The binder covered a patch of SufU, an Fe-S cluster assembly sulfur transfer protein from Komagataeibacter, where cysteine-bearing loops lay beside helices rich in nonpolar and basic side chains. All structures and binding outcomes here came from computation, not experiment.

Target sequence: MAQDDLYRTVVLQRAKVPHYAGPLAEANMQGQGTNPLCGDRVHLHAVVDAQGRIDRIRHETRGCAICAASADLMAEGVTGQEPARIRQIHADLATAVETGRAPEGLGELSAFAPLHRHRSRIRCAMLPWTALIEMLNDDRDR

Starting minibinder, 63 residues: NILDPFARFPPDEAEARMARFLLDHRDDRRAGQALIDQIRANERFQPLLPIALLDFEVRHGPQ

The two are predicted to dock like this:
């Protein structure tokens, strides 16, 4: 499948029909982020265990298609993962959107690599990840 | 022209503001379609069309 077809397919599917959208009543951690230029807003609700592993995570996202798709793919990719792995995925995604070359193992998140040509939209893809990392940093600093 | 508010910004900033426009007018298919039509017709902005269409189609379906 051509790179542009994968990018379009992944973004439309996840933005229109998210798998991890919604509040999470049992959440013990909350995160949020905004991108005023595009109008994106992300709220994260997570159950984080005593070892820092994300047991469950949901997002409430209002904004562009890129941000919405990124939030949903993030929720899928970080469920069951501990902070070190989450930070690695975040770094790999940043490399992909900055260079256009996705590191191996990034999965459907590699769909965002074309954003390297649309620098103002890179923040749309990264906003959910920034919100998540800040949430996890606040937990660690307690 | 619907593109006039965006033409005064650098291309990256114009792109983000067009995304904001599509979000702000998410309940107004005509406004979204008008922006898409003008992007398609304007050589300066035409490279933004693939991404702008994603925002339009999420809310309104295919053209």
């Amino acid at each position: 499948m051509a790179q542009d077809d994968l990018y379009r397919t992944v973004v439309l599917q996840r933005a229109k029909v998210p798998h991890y959208a919604g509040p999470l009543a049992e959440a013990n951690m909350q995160g949020q982020g905004t991108n005023p230029l595009c109008g994106d807003r992300v709220h994260l609700h997570a159950v984080v265990d005593a070892q820092g592993r994300i047991d469950r995570i949901r997002h409430e996202t209002r904004g562009c298609a890129i941000c919405a798709a990124s939030a949903d793919l993030m929720a899928e990719g970080v469920t069951g993962q501990e902070p070190a792995r989450i930070r690695q995925i975040h770094a790999d995604l940043a490399t992909a959107v900055e260079t256009g070359r996705a590191p191996e193992g990034l999965g459907e998140l590699s769909a965002f690599a074309p954003l390297h040509r649309h620098r103002s939209r890179i923040r749309c893809a990264m906003l959910p990840w920034t919100a998540l990392i800040e949430m996890l940093n606040d937990d660690r600093d307690r | 022209n619907i593109l006039d508010p965006f033409a005064r910004f650098p291309p990256d900033e114009a792109e983000a503001r067009m995304a904001r426009f599509l979000l702000d007018h998410r309940d107004d298919r005509r406004a979204g379609q008008a922006l898409i039509d003008q992007i398609r017709a304007n050589e300066r902005f035409q490279p933004l069309l693939p991404i702008a269409l994603l925002d339009f189609e999420v809310r309104h379906g295919p053209q």

Binder helix 1 ran along the loops. Its E13, A16 and R17 rested against target L37, its R20 hydrogen-bonded to the backbone of target P36, and its L23 covered target G39 and G63. Binder D12 reached target S120, and binder E15 met target H118 and R121.

Binder helix 3 set I51 against target I66, H118 and R121, L54 against target Y7, R8, V11 and L12, and V58 against target A15, K16 and A65. Its D55 and E57 formed salt bridges with target R121 and R8, respectively. Each trial mutated the incumbent, the best design so far, and was compared with it.

## Trial 1: A19Q/V58L

With A19Q/V58L, predicted binding came out weaker than for the starting design. Binder A19 had only grazed target C38 and R121; glutamine pressed against both and hydrogen-bonded to R121. Leucine at 58 kept valine's partners, target A15, K16 and A65. The contacts did not explain the decline, though either larger side chain may have crowded the interface. Neither was kept.

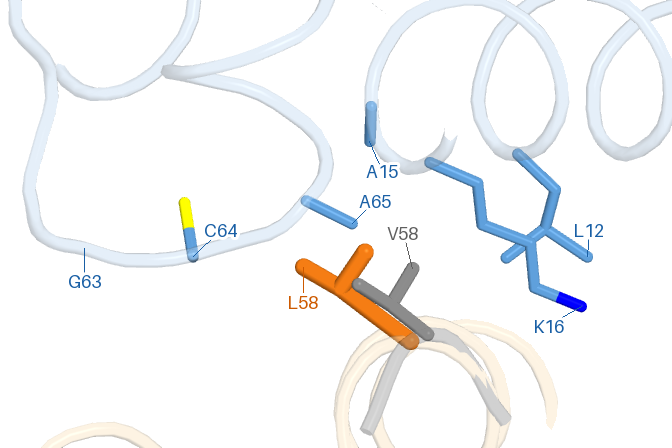
V58L near target A15, K16 and A65, with the old side chain gray, the new one orange and target residues blue. The close-ups each come from a single predicted structure, whose polar contacts are dashed; a bond that most other predictions lack is treated as absent in the text.

## Trial 2: A7Q/D24E

According to the prediction, the A7Q/D24E variant bound better than the incumbent, which it replaced. Neither loop position 7 nor helix 1 position 24 touched the target consistently, before or after, so direct contacts offered no explanation. Glutamate generally suits helices better than aspartate and may have steadied helix 1, but the mutations were not tested separately.

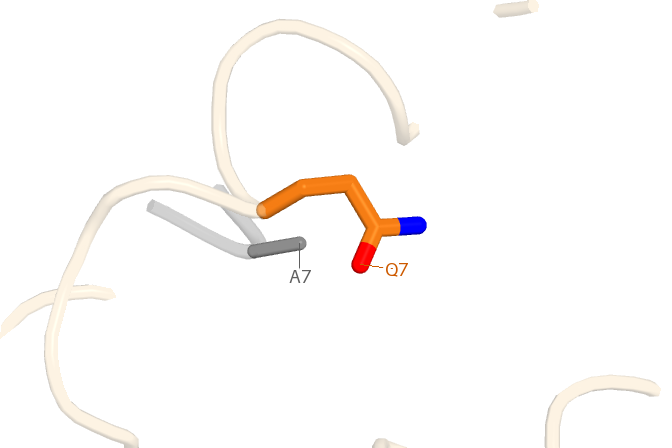
A7Q, with no target residue near enough to draw.

## Trial 3: E15D/L23K

The binder received E15D/L23K, and the computed outcome was a decline. At 15, aspartate gave up target H118 for a hydrogen bond to S120 and a salt bridge with R121. At 23, lysine still covered target G39 and G63 and hydrogen-bonded to the G39 backbone, but brought positive charge close to target R62. That repulsion may have contributed. The pair was dropped.

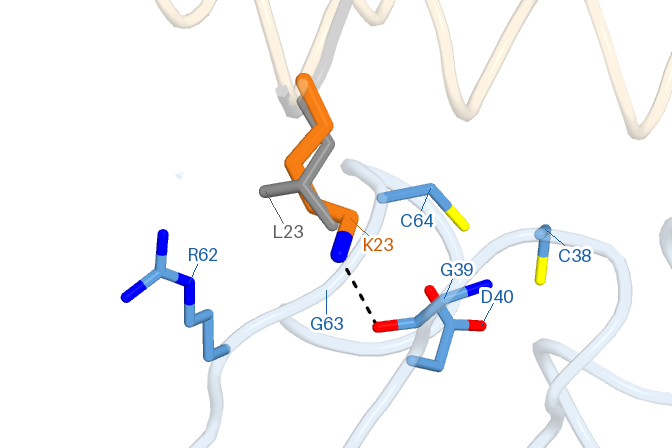
L23K beside target G39, R62 and G63.

## Trial 4: A16F/E57D

Taken as a pair, A16F/E57D appeared to disfavor modelled binding. Phenylalanine extended binder position 16 from target L37 to S120, while aspartate at 57 preserved the salt bridge with target R8 and touched L12. Elsewhere, binder R17 lost target L37 and binder R59 lost its hydrogen bond to target G63. The bulky ring may have shifted the binder's seating. The incumbent stayed.

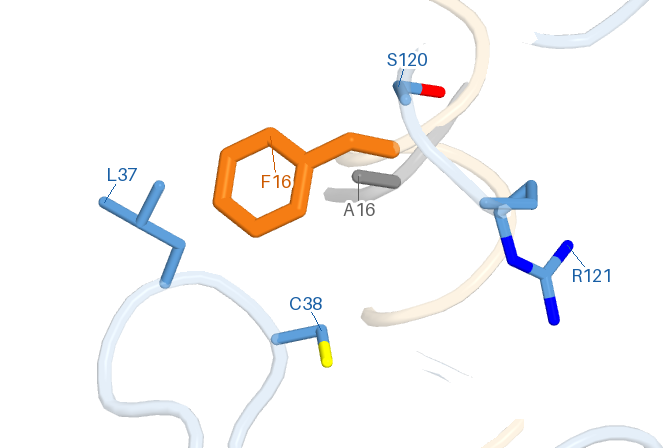
A16F among target L37, C38, S120 and R121.

## Trial 5: L23Q/E57A

All told, the L23Q/E57A variant was predicted to bind far more weakly, and was discarded. Glutamine at 23 kept target G63 but left G39 for R62. Alanine at 57 gave up the salt bridge with target R8 and merely brushed L12 and K16. A nonpolar cover for the loops and a charge pair had gone together, so neither loss could be singled out.

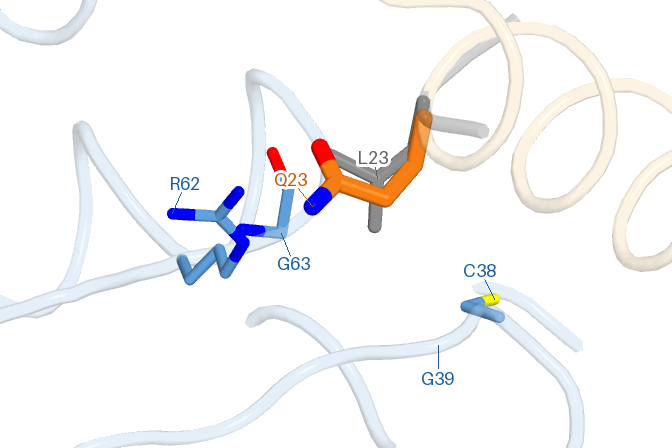
L23Q beside target C38, G39, R62 and G63.

## Trial 6: L54Y/E57K

With L54Y/E57K, computed binding came out far weaker than for the incumbent. The variant could not be placed reliably on the target, leaving its contacts unknown. Tyrosine may have fitted poorly where binder L54 had nestled against target Y7, R8 and L12, and lysine reversed the charge that had paired with R8. Both mutations were dropped.

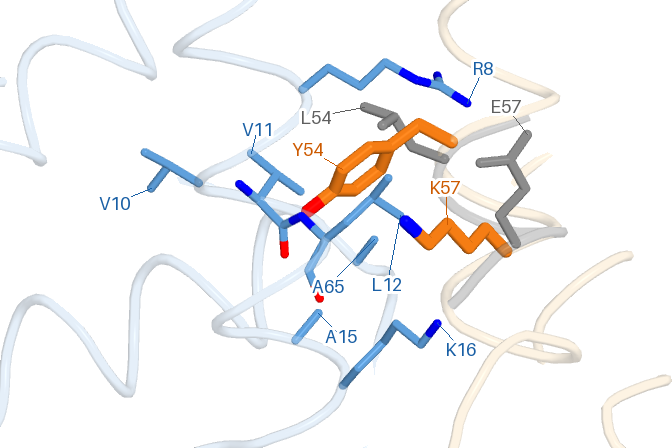
L54Y/E57K laid onto the earlier design's pose, near target R8, V11, L12 and K16.

## Trial 7: A19Q/V58I

According to the prediction, the A19Q/V58I variant bound far worse, and it was set aside. Its position on the target was uncertain. Binder A19 had skimmed target C38, C64 and R121, and binder V58 had lain against target A15, K16 and A65. A19Q had now appeared in two weaker variants, suggesting limited room there, but both also changed V58.

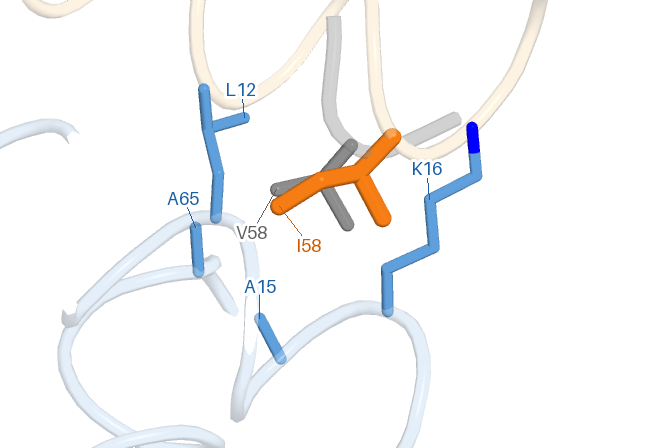
V58I near target L12, A15, K16 and A65.

## Trial 8: L53Y/D55Q

Helix 3 received L53Y/D55Q, and the predicted outcome was a steep decline, with no dependable bound arrangement. Binder L53 had hardly reached target R8, whereas binder D55 had touched target C64, hydrogen-bonded to the A65 backbone and paired with R121. Neutralizing so well connected an acid was a plausible cause, although the tyrosine could also have mattered. The incumbent stood.

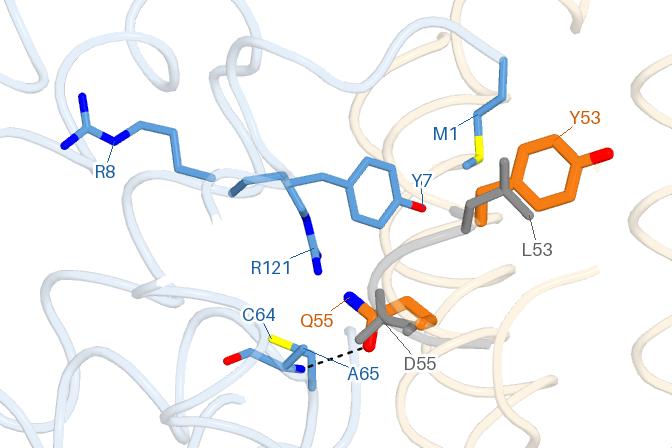
L53Y/D55Q with target R8, C64, A65 and R121.

## Trial 9: P50F/R59K

Taken together, P50F/R59K appeared to disfavor computed binding strongly, and neither was retained. Binder P50 had lightly touched target R8, and binder R59 had hydrogen-bonded to the backbone of target G63. No trustworthy placement emerged to show what replaced those contacts. Exchanging proline for phenylalanine altered both backbone freedom and bulk, but the cause remained open.

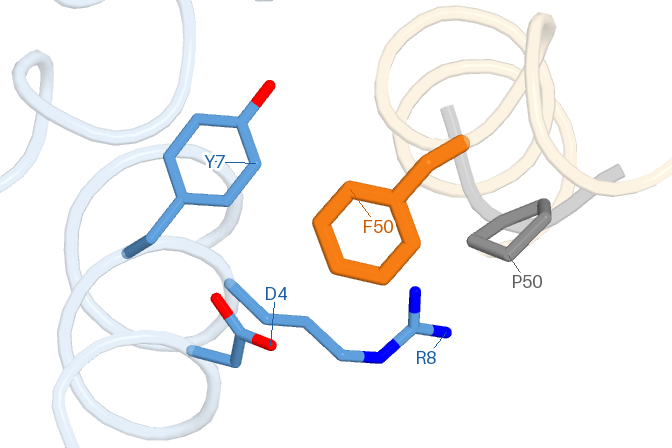
P50F laid onto the earlier design's pose, near target D4, Y7 and R8.

## Trial 10: R59A

All told, the R59A variant was predicted to bind more strongly, and became the incumbent. Alanine lost the hydrogen bond to target G63 and made no lasting contact, while binder D55 lost its touch on target C64. These losses did not explain the gain. Possibly the bond had not repaid the cost of immobilizing and desolvating a long, charged side chain.

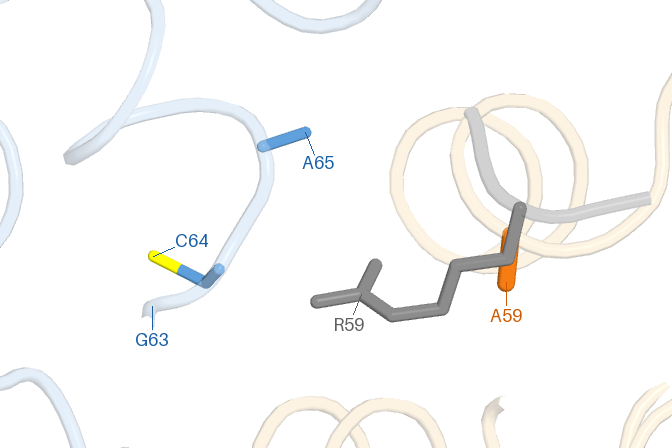
R59A near target G63, C64 and A65.

## Trial 11: P10D

With P10D, modelled binding came out about equal to the incumbent's. This binder loop position had no stable contact with the target as either proline or aspartate. A negative charge away from the interface seemed to offer little, even against a basic patch, and proline stayed.

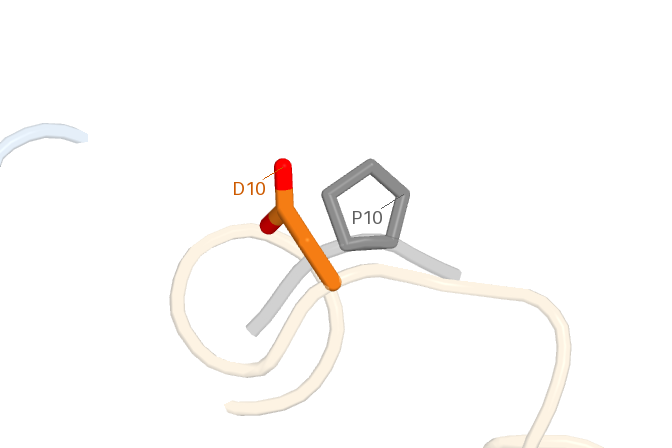
P10D, with no target residue close enough to show.

## Trial 12: A16Q

According to the prediction, the A16Q variant bound far worse than the incumbent. Glutamine kept alanine's contact with target L37, reached S120 and hydrogen-bonded to its backbone. Binder E15 also gained a hydrogen bond to target S120, but no longer lay against H118. As with phenylalanine earlier, the likely problem was size: position 16 seemed too tight for a larger residue, whatever contacts it added. Alanine stayed.

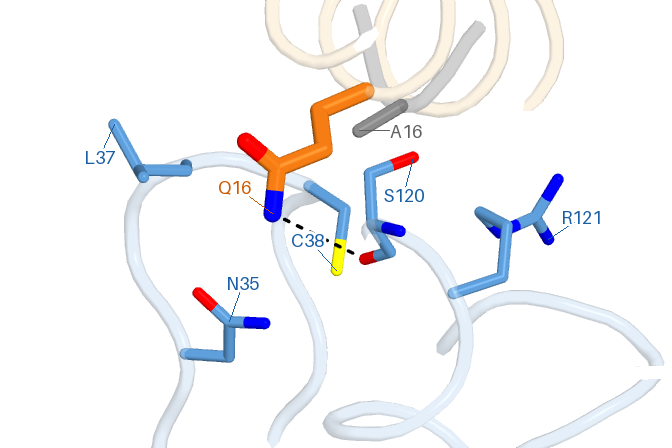
A16Q among target L37, C38, S120 and R121.

## Trial 13: E57L

The binder received E57L, and the computed outcome was essentially no change. The salt bridge with target R8 disappeared, while the backbones of binder L57, V58 and G61 hydrogen-bonded to target K16. Either the bridge was worth little, as is common for charge pairs exposed to water, or the new bonds compensated. The incumbent kept E57.

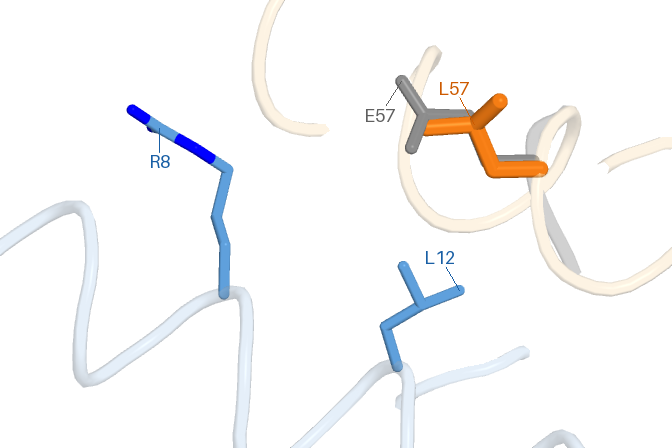
E57L beside target R8 and L12.

## Trial 14: E15D/E57W

Taken as a pair, E15D/E57W appeared neutral for predicted binding and was not adopted. Aspartate at 15 again traded target H118 for a salt bridge with R121. Tryptophan at 57 left target R8, leaned on L12 and made a backbone hydrogen bond to K16. Binder L54 meanwhile lost target L12, so coverage may have been redistributed without being increased.

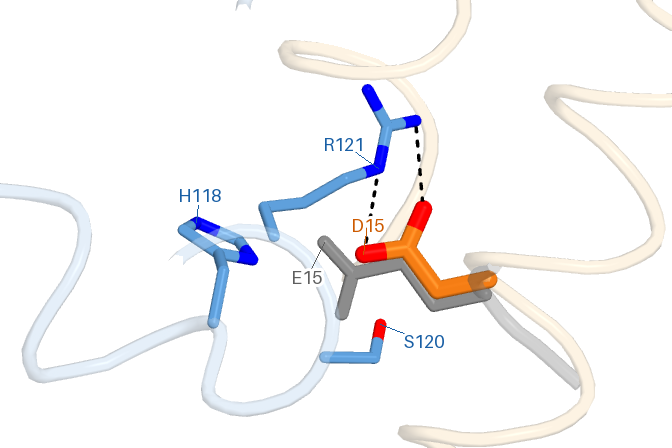
E15D near target H118, S120 and R121.

## Trial 15: R20H/E57Q

All told, the R20H/E57Q variant was expected to bind much like the incumbent, which stayed. Histidine at 20 preserved arginine's hydrogen bond to the target P36 backbone and its contact with C38, adding a bond to the L37 backbone and contact with L37 and G39. Glutamine at 57 held target R8 by a hydrogen bond instead of a salt bridge. Neither original charge seemed essential.

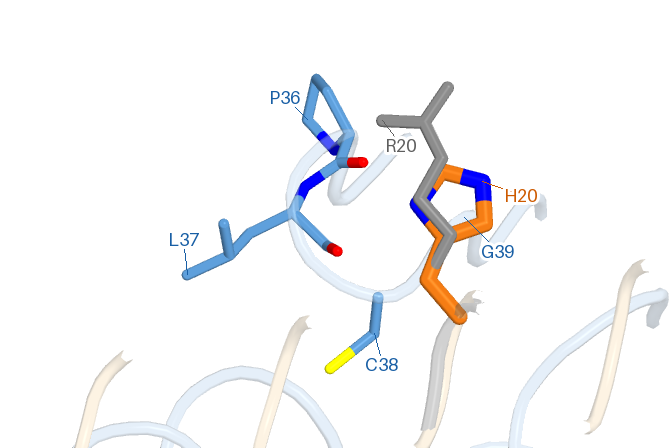
R20H against target P36, L37, C38 and G39.

## Trial 16: R20D

With R20D, predicted binding came out far weaker, and arginine was retained. Aspartate still touched target C38 but lost the hydrogen bond to the P36 backbone, and binder L23 slipped off target G39. Arginine and histidine can donate a hydrogen bond to a backbone carbonyl, whereas a short, negative aspartate cannot. This loop therefore appeared to favor a donor with enough reach.

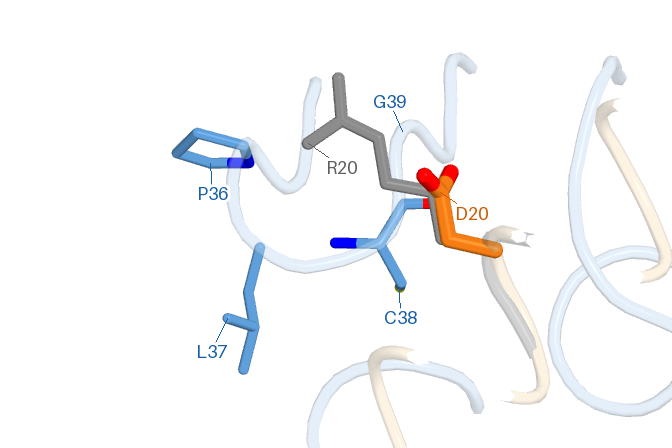
R20D against target P36, L37, C38 and G39.

## Trial 17: L48V/A52L

According to the prediction, the L48V/A52L variant bound better, and it became the incumbent. Neither helix 3 position had made persistent contact before; now binder V48 grazed target H118 and binder L52 grazed target R121. Elsewhere, binder A16 settled against target S120 with a backbone hydrogen bond, and binder I51 reached target Y7. The pair may have acted indirectly, improving how both helices sat.

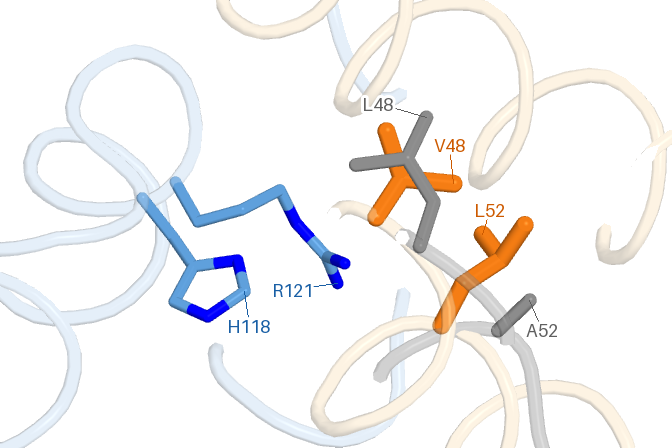
L48V/A52L near target H118 and R121.

## Trial 18: E15Q/L23F

Helix 1 received E15Q/L23F, and modelled binding was about unchanged, so the incumbent remained. Glutamine at 15 kept the hydrogen bond to target H118 and replaced the incumbent's salt bridge to R121 with a hydrogen bond. Phenylalanine at 23 kept target G63 and exchanged G39 for R62. Beside the weaker lysine and glutamine variants, this suggested a nonpolar preference at 23, though each carried another mutation.

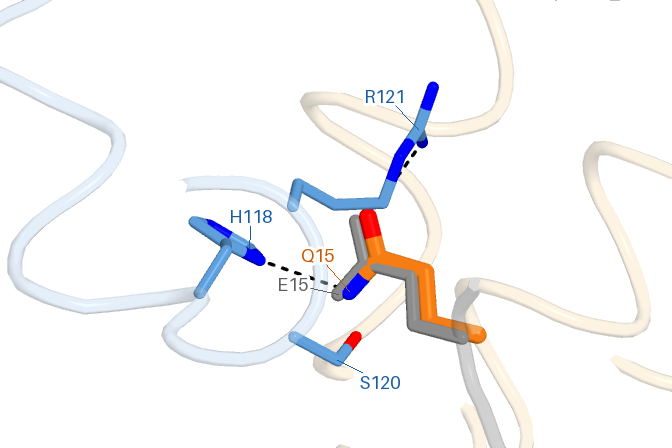
E15Q near target H118, S120 and R121.

## Trial 19: E15Y/V48M

Taken together, E15Y/V48M appeared to disfavor predicted binding heavily, and both were dropped. Tyrosine at 15 retained target H118 and R121 but lost the salt bridge, and methionine at 48 lost valine's light touch on H118. Binder A16 came away from target S120, and binder R20 from target L37. Since glutamine had been tolerated at 15, added bulk at either mutated position seemed a likelier cause than lost charge.

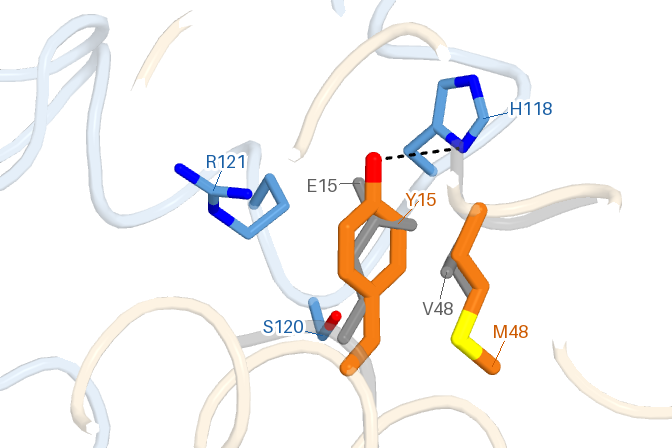
E15Y/V48M near target H118, S120 and R121.

## What the predictions favored

The best design carried A7Q/D24E/L48V/A52L/R59A. It was predicted to bind far better than the start, with a confidently modelled interface.

Final sequence: NILDPFQRFPPDEAEARMARFLLEHRDDRRAGQALIDQIRANERFQPVLPILLLDFEVAHGPQ

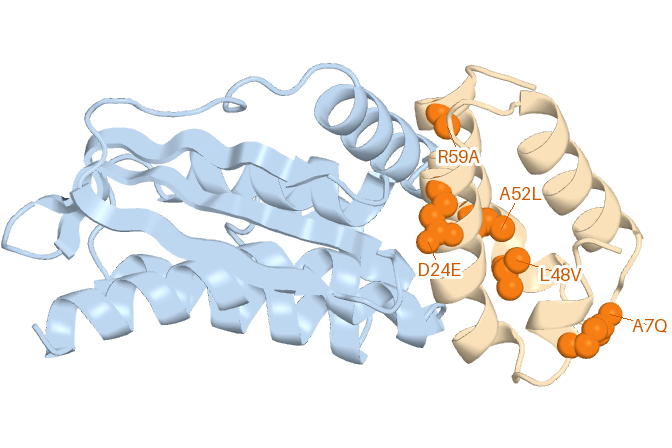
The whole final complex, with the target pale blue, the binder pale orange and side chains differing from the start as orange spheres.

On binder helix 1, the predictions favored a small residue at 16 against target L37 and S120, and a hydrogen-bond donor at 20 for the target P36 backbone. More tentatively, they favored a nonpolar residue at 23 over target G63 and a modestly sized acidic or polar residue at 15 near target R121.

On helix 3, binder I51, L54 and V58 supplied the aliphatic face, and binder D55 supplied an acid for target R121, although none was mutated alone. Binder position 57 tolerated polar and nonpolar replacements, alanine was preferred to arginine at 59, and V48 with L52 helped as a pair.

The predictions argued most directly against enlarging binder position 16 or placing aspartate at 20. Paired mutations also suggested avoiding extra bulk at 15, 19, 54 and 58, neutralizing D55, or putting lysine beside target R8 or R62. Overall, they favored a snug fit of both helices over side chains that merely added contacts.